A glutamate on a helix sits in the midst of this site, with a phenylalanine from a strand and a histidine from the next helical turn among its neighbours. The target is a transposase from Burkholderiaceae, possibly a single domain of it, and the binder is a nanobody.

Target sequence: METSDYDGYTLWGHAILQQEGEGILQPERYAASGTITRGGKLIEASGILGLFDSEEEAHHAGLDWARAWVDAHG

Starting nanobody: QVQLVESGGGLVQPGGSLRLSCAASRSLSRAYYSGWYRQAPGKERESVASHFSSGYTRYADSVKGRFTISRDNAKNTVYLQMNSLKPEDTAVYYCTTAEFGGTEQSWGQGTQVTVSS

A model of the two together, with the target as the first chain:
């Protein structure tokens, strides 16, 4: 996972490798989610934001979702 | 829900260029993600290009160096500049965006790109 400090919040980007189907024919995909904490407390969590072909995209999705949430609510 | 309308598709010769546009019905300032996907007949929809609000971009290996995604927030539009087009790029191209707030991704209806001599 990746983290970022923003506007007094800690933002978390999660990439969760998905095991699609049985066997080896499915491409690896990463489920993305974001989490926002402040002072050690959970403020908001996105749930699954979508599937991406790379871990890096999934991390960016989570972090950028979290930043957009803070901008709208902060 | 934001509405997305793609335009700029058409018939082009190999080696040619096209610029796809995706007009959004409202401000993209709340979108943390925008992207282009494509689907050729008989194939699964695949990611072509991704743009994240942080500025990070990613491209499918098959288009890297030839395609460029960009976003103009003032015009509420996402672009895909496609250069050095190949017959393999023939597909319906779809625009998508995701906003914070738990809303599902929004998708356009698609624009056809045909690369043929």
């Amino acid at each position: 996972m990746e983290t970022s400090d923003y506007d007094g919040y800690t933002l978390w980007g999660h990439a969760i490798l998905q095991q699609e189907g049985e066997g080896i024919l499915q491409p690896e995909r990463y489920a993305a989610s974001g989490t926002i904490t402040r002072g050690g407390k959970l403020i908001e969590a996105s749930g699954i934001l979508g599937l991406f072909d790379s871990e890096e995209e999934a991390h960016h999705a989570g972090l950028d979702w979290a930043r957009a949430w803070v901008d709208a609510h902060g | 829900q934001v509405q997305l309308v793609e335009s700029g598709g058409g018939l082009v010769q190999p080696g040619g260029s096209l610029r796809l546009s995706c007009a959004a019905s409202r401000s993209l300032s709340r979108a943390y993600y925008s992207g282009w996907y494509r689907q050729a007949p008989g194939k699964e929809r695949e990611s072509v290009a991704s743009h994240f609000s942080s500025g990070y971009t990613r491209y499918a290996d098959s288009v890297k160096g030839r395609f460029t995604i960009s976003r103009d927030n003032a015009k509420n539009t996402v672009y895909l500049q496609m250069n050095s087009l190949k017959p393999e790029d023939t597909a319906v191209y779809y625009c998508t965006t995701a906003e914070f707030g738990g809303t599902e991704q929004s998708w356009g209806q698609g624009t056809q790109v045909t690369v043929s001599s």

That glutamate is the target's Glu57. Numbering runs sequentially along each chain and follows no antibody scheme. All structures and outcomes here come from computing and comparing predicted interfaces, and none is measured. Each design makes one edit to the template, the best nanobody so far.

## Gln105 to Tyr

What happens when Gln105, in the binder's CDR3, becomes Tyr?

The design ranks higher and becomes the template. Gln105 has no stable partner, whereas Tyr105 hydrogen-bonds to the backbone of target Leu49. This new anchor may outweigh the packing lost elsewhere, between binder Tyr32 and Leu49 and between binder Phe100 and target His73.

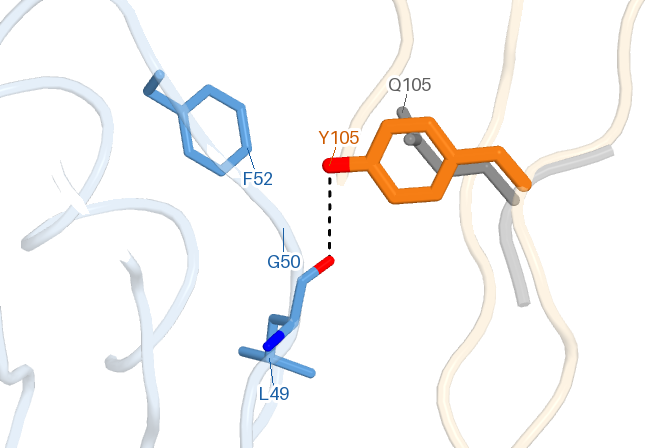
Gln105 to Tyr, with the old side chain gray, the new one orange, and target Leu49, Gly50 and Phe52 blue. Only one of the repeated predictions is pictured each time, with dashes for its possible hydrogen bonds; a bond that most other predictions lack is treated as absent in the text.

## Tyr33 to Trp

How does a larger ring fare in CDR1, with Tyr33 to Trp?

It brings a large predicted loss. Tyr33 rests against target Phe52, and with Trp no reliable complex is predicted. The fused rings may be too bulky for this space.

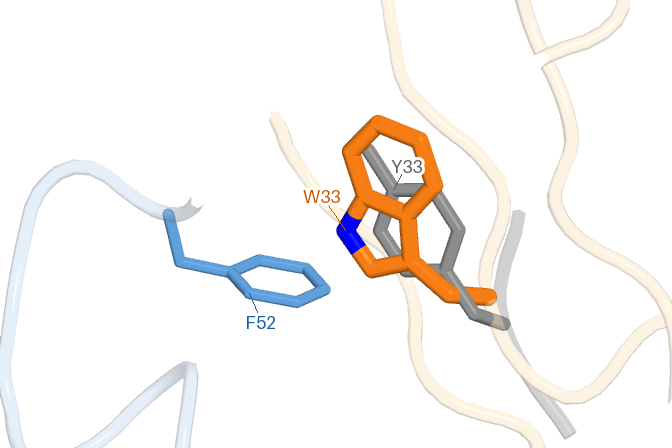
Tyr33 to Trp beside target Phe52.

## Phe100 to Ala

What follows from trimming CDR3's Phe100 to Ala?

The edit is predicted to strengthen binding and is carried forward. In the template, Phe100 touches target Trp65, Ala68, Trp69 and Ala72, while Ala100 reaches only Ala68 and Trp69. The reduced contact does not explain the gain, but the ring is evidently dispensable in the model.

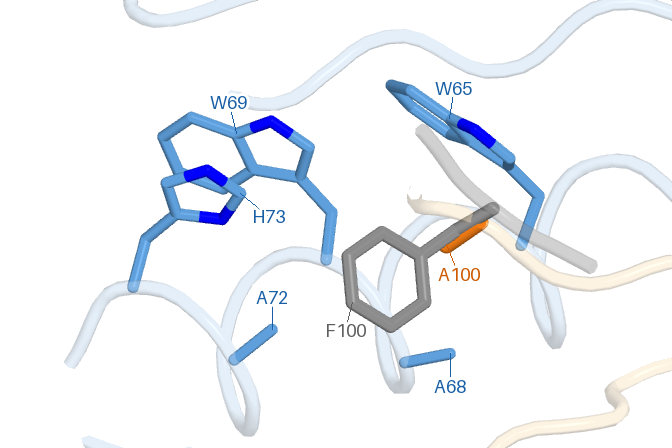
Phe100 to Ala with target Trp65, Ala68, Trp69, Ala72 and His73.

## Ser50 to Tyr

In CDR2, what does Ser50 to Tyr do?

The design ranks far lower. Ser50 hydrogen-bonds to target Glu57, and the Tyr variant cannot be placed with confidence. Tyr also has a hydroxyl, but carries it on a long ring that probably overshoots this partner.

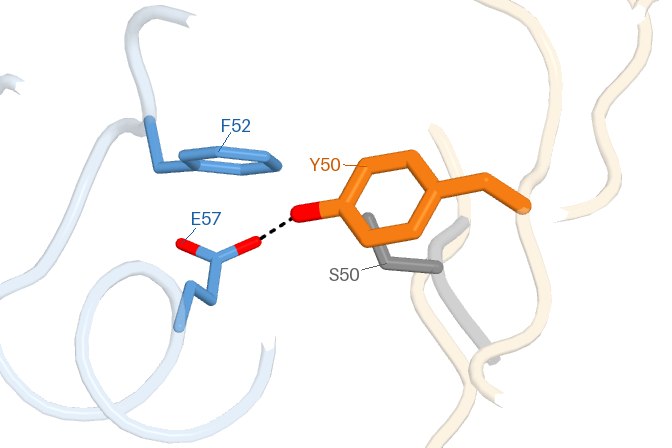
Ser50 to Tyr near target Phe52 and Glu57.

## Tyr56 to Asn

How does the design respond to Tyr56 to Asn, also in CDR2?

It is a much poorer predicted binder. Tyr56 lies against target Glu56, Glu57 and His60 and hydrogen-bonds to Glu56. The variant has no dependable docking, perhaps because Asn, though polar, lacks the ring's reach and surface.

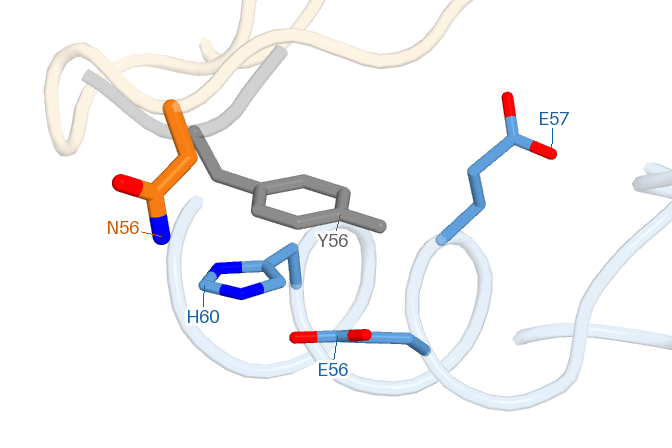
Tyr56 to Asn, overlaid on the template's pose, with target Glu56, Glu57 and His60.

## Tyr56 to Arg

What about a positive charge there, with Tyr56 to Arg?

Predicted binding weakens sharply. Arg could in principle pair with target Glu56 or Glu57, which the Tyr ring covers, yet no convincing complex emerges. Opposite charge alone seems unable to replace the ring's fit.

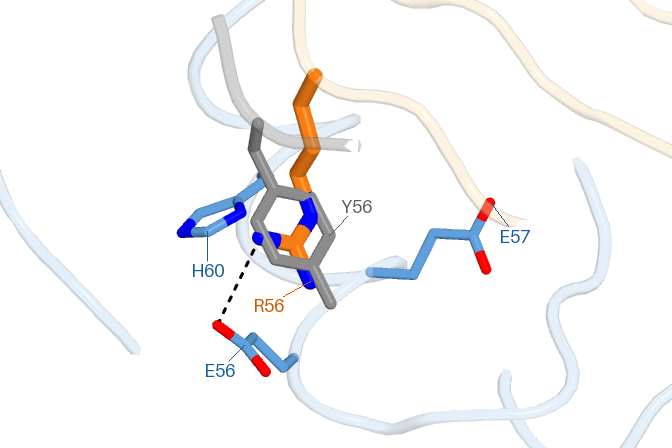
Tyr56 to Arg beside target Glu56, Glu57 and His60.

## Ser54 to Thr

What is the effect of adding a methyl group in CDR2, with binder Ser54 to Thr?

The result is a large predicted loss. The serine hydrogen-bonds to target His60 and Asp64, and its backbone also bonds to Asp64. With Thr the placement becomes uncertain, suggesting that this polar network has little room for a branch.

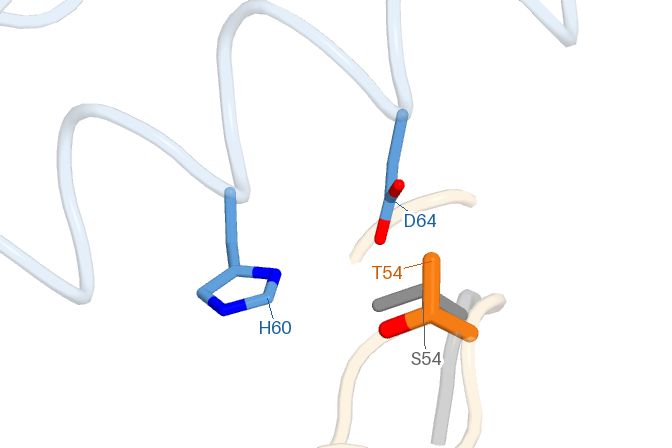
Binder Ser54 to Thr, laid onto the template's pose, with target His60 and Asp64.

## Phe52 to Asn

Where does the design rank after binder Phe52 to Asn in CDR2?

It ranks far lower. The binder's ring nestles among the target's own Phe52, Glu57, His60 and Ala61, and without it the model finds no trustworthy arrangement. A small amide probably leaves this central patch poorly filled.

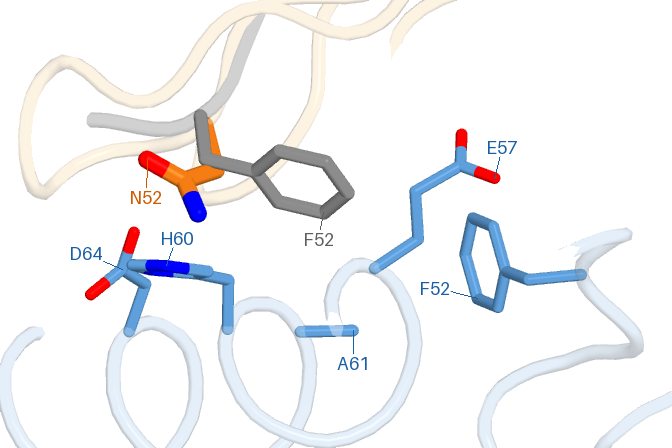
Binder Phe52 to Asn, overlaid on the template's pose, with target Phe52, Glu57, His60, Ala61 and Asp64.

## Ser53 to Ala

What comes of removing a CDR2 hydroxyl, with Ser53 to Ala?

The edit is predicted to weaken binding greatly. Ala53 keeps the backbone hydrogen bond to target Asp64 and adds packing against it, while binder Ala100 loses touch with target Trp69. These modest shifts hardly explain the drop. The hydroxyl may help to shape the loop.

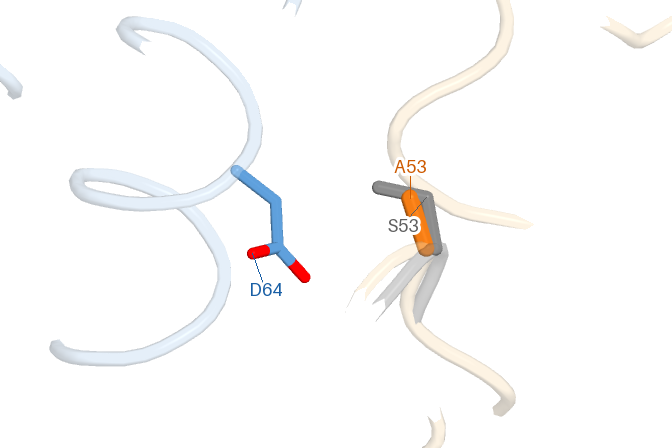
Ser53 to Ala next to target Asp64.

## Ser50 to Asp

How does an acid fare in CDR2, with Ser50 to Asp?

This is a far poorer predicted binder, with no well-defined position on the target. The serine hydroxyl can donate a hydrogen bond to target Glu57, whereas a carboxylate would likely repel it.

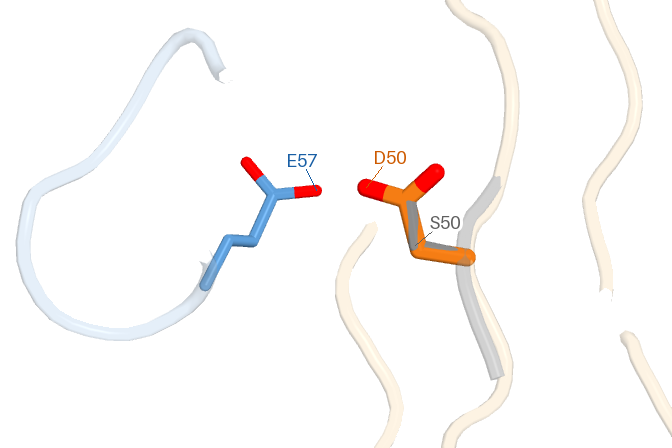
Ser50 to Asp, laid onto the template's pose, with target Glu57.

## Tyr105 to Lys

Back in CDR3, what does Tyr105 to Lys bring?

The design ranks lower, so Tyr stays. In the template, Tyr105 touches target Leu49 and bonds to its backbone. Lys instead forms a salt bridge with target Glu28, bonds to the backbone of target Leu51 and leans on target Phe52. Binder Tyr37 also engages Glu28, while binder Ala100 leaves target Trp69. The added contacts may not repay the cost of desolvating and fixing a flexible, charged side chain.

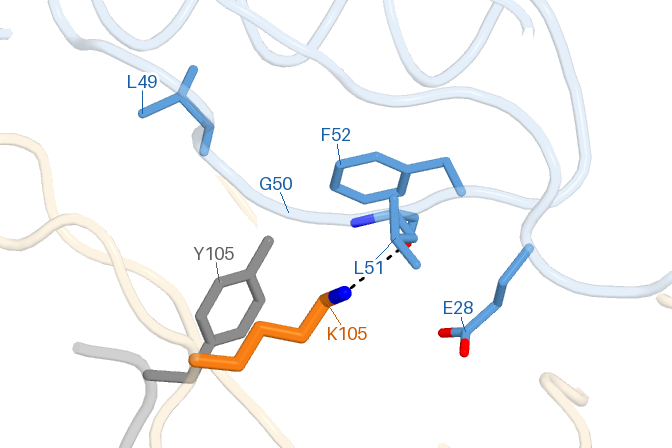
Tyr105 to Lys with target Glu28, Leu49, Gly50, Leu51 and Phe52.

## Ser50 to Arg

What happens with a basic residue in CDR2, Ser50 to Arg?

A large predicted loss follows. Arg replaces the hydrogen bond to target Glu57 with a salt bridge and packs against both Glu57 and target Phe52. However, binder Tyr32, Tyr33 and Arg58 lose their packing with target Ala61, Phe52 and Ser54, respectively. The long side chain appears to gain its contacts by unsettling its neighbours.

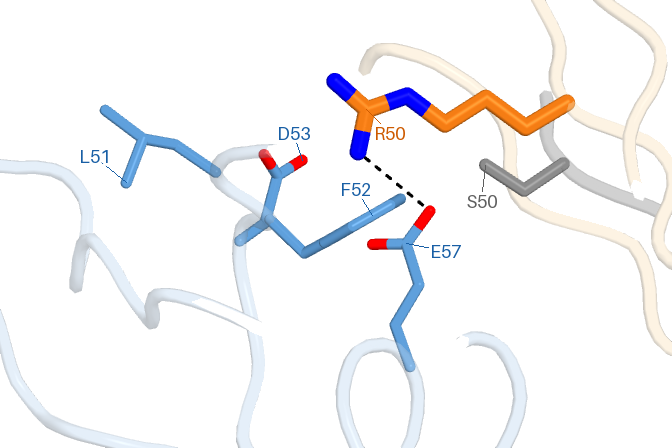
Ser50 to Arg among target Leu51, Phe52, Asp53 and Glu57.

## Tyr56 to Leu

How does an aliphatic side chain compare in CDR2, with Tyr56 to Leu?

It ranks far lower, and its binding geometry is unresolved. Leu cannot hydrogen-bond to target Glu56, and its branched shape probably covers target Glu57 and His60 less well than a flat ring.

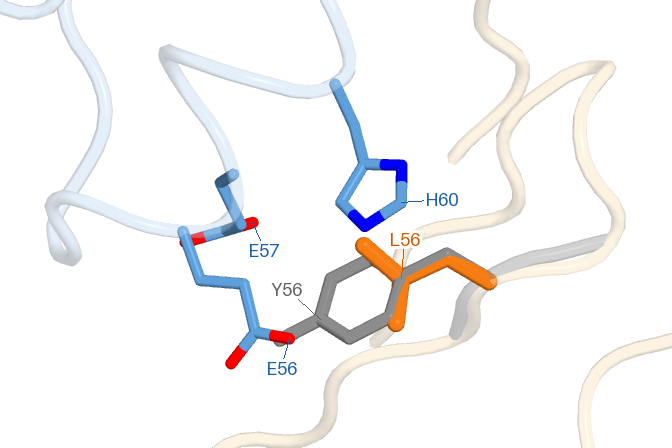
Tyr56 to Leu, overlaid on the template's pose, with target Glu56, Glu57 and His60.

## Tyr32 to Leu

What does the same exchange do in CDR1, as Tyr32 to Leu?

Binding is predicted to weaken severely. Tyr32 spans target Ala61, Asp64 and Trp65 along the helix, and the Leu variant yields no credible complex. Hydrophobicity by itself seems insufficient here.

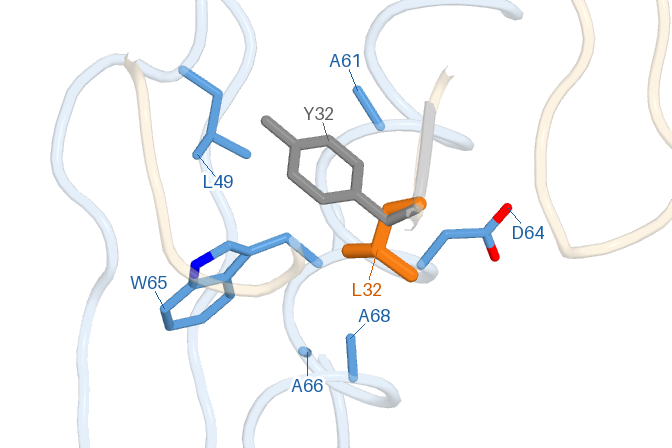
Tyr32 to Leu, laid onto the template's pose, with target residues including Leu49, Ala61, Asp64 and Trp65.

## Gly102 to Tyr

What results from giving a CDR3 glycine a side chain, with Gly102 to Tyr?

The predicted gain is large, and this design becomes the template. Neither Gly102 nor Tyr102 makes lasting contact with the target, and binder Ala100 loses its contact with target Trp69, so the contacts offer no explanation. Replacing a flexible glycine may steady the loop.

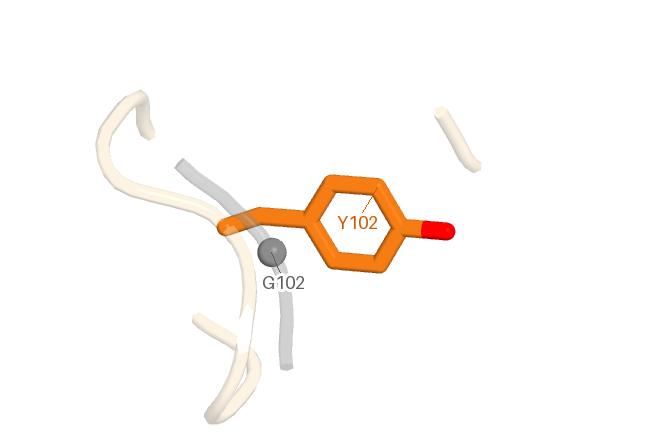
Gly102 to Tyr, with no target residue near enough to be drawn.

## Tyr33 to Gly

How does the new template take Tyr33 to Gly in CDR1?

The design is a much poorer predicted binder. Gly removes the ring that meets target Phe52, and the nanobody is no longer placed reliably. Since Trp also ranks far lower, the position seems to favor a side chain of Tyr's size and shape.

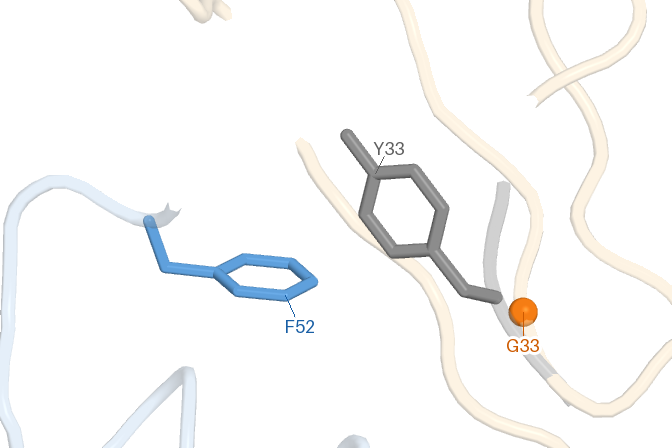
Tyr33 to Gly beside target Phe52.

## Tyr56 to Leu with Tyr102 present

With Tyr102 in the template, what does CDR2's Tyr56 to Leu do?

It again ranks far lower, without a dependable pose. In this template Tyr56 still packs against target Glu56, Glu57 and His60 but lacks the hydrogen bond to Glu56. That suggests the ring's packing matters in its own right.

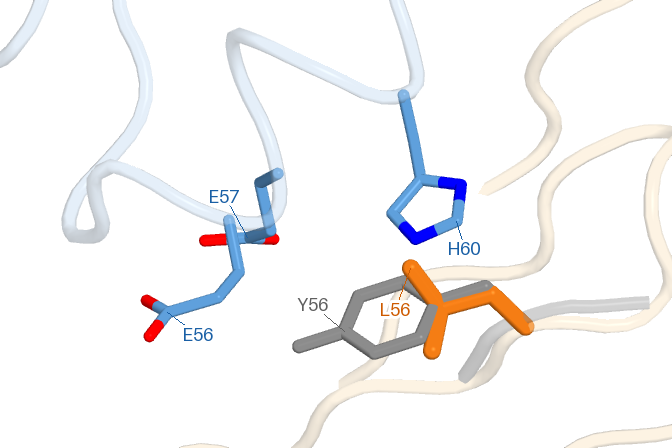
Tyr56 to Leu, overlaid on the updated template's pose, with target Glu56, Glu57 and His60.

## Tyr32 to Trp

What follows from enlarging CDR1's Tyr32 to Trp?

The edit is a predicted loss. Trp keeps the contacts with target Ala61, Asp64 and Trp65 and adds target Leu49. Elsewhere, binder Ser54 loses its hydrogen bond to target His60, and binder Arg58 trades its contacts with target Ser54 for a salt bridge with target Asp53. The larger ring may fit only by shifting CDR2.

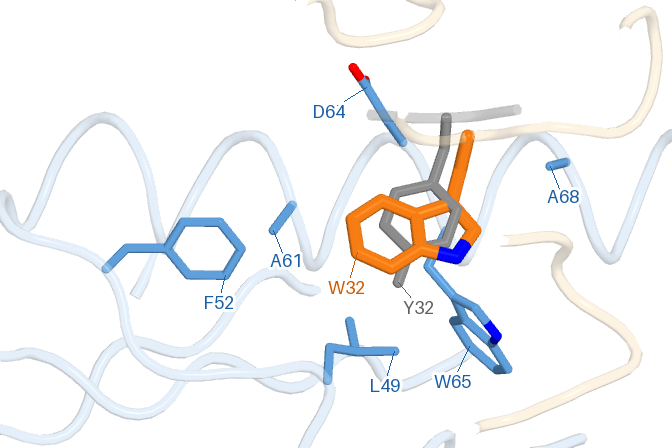
Tyr32 to Trp with target Leu49, Phe52, Ala61, Asp64, Trp65 and Ala68.

## Tyr32 to His

And how does a smaller ring fare, with Tyr32 to His?

It ranks far lower, and the complex cannot be modelled with confidence. His is more polar than Tyr and probably covers target Ala61, Asp64 and Trp65 too sparsely. Together with Leu and Trp, it points to a preference for a broad aromatic ring of limited bulk.

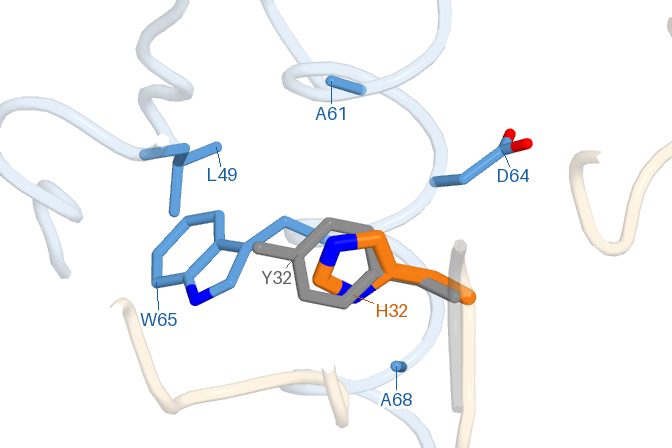
Tyr32 to His, laid onto the template's pose, with target Leu49, Ala61, Asp64, Trp65 and Ala68.

## What the predictions favor

The best design combines Gln105 to Tyr, Phe100 to Ala and Gly102 to Tyr. It ranks far higher than the starting nanobody, and its interface is predicted with confidence.

Final nanobody: QVQLVESGGGLVQPGGSLRLSCAASRSLSRAYYSGWYRQAPGKERESVASHFSSGYTRYADSVKGRFTISRDNAKNTVYLQMNSLKPEDTAVYYCTTAEAGYTEYSWGQGTQVTVSS

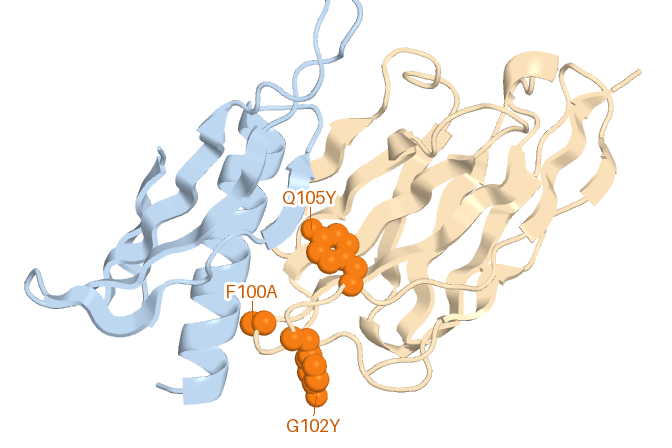
The whole final complex, with the target pale blue, the binder pale orange and the side chains that differ from the start as orange spheres.

The predictions favor a binder that lays aromatic rings on the target's helix and adjoining strand: Tyr32 on target Ala61, Asp64 and Trp65, Tyr33 on target Phe52, and binder Phe52 and Tyr56 around target Glu57 and His60. Small serines supply the close hydrogen bonds, with binder Ser50 meeting Glu57, the Ser53 backbone meeting Asp64, and binder Ser54 meeting His60 and Asp64. Binder Arg58 adds a salt bridge to Glu57, though no edit tests it.

All the predicted gains lie in CDR3, which does better with a small Ala at 100, Tyr in place of Gly at 102, and a Tyr at 105 that reaches the backbone of target Leu49. In CDR1 and CDR2, the predictions argue against removing or resizing the rings, enlarging Ser50 or Ser54, stripping the hydroxyl from Ser53, placing an acid beside target Glu57, or giving up a snug fit for a positive charge simply because the site is acidic.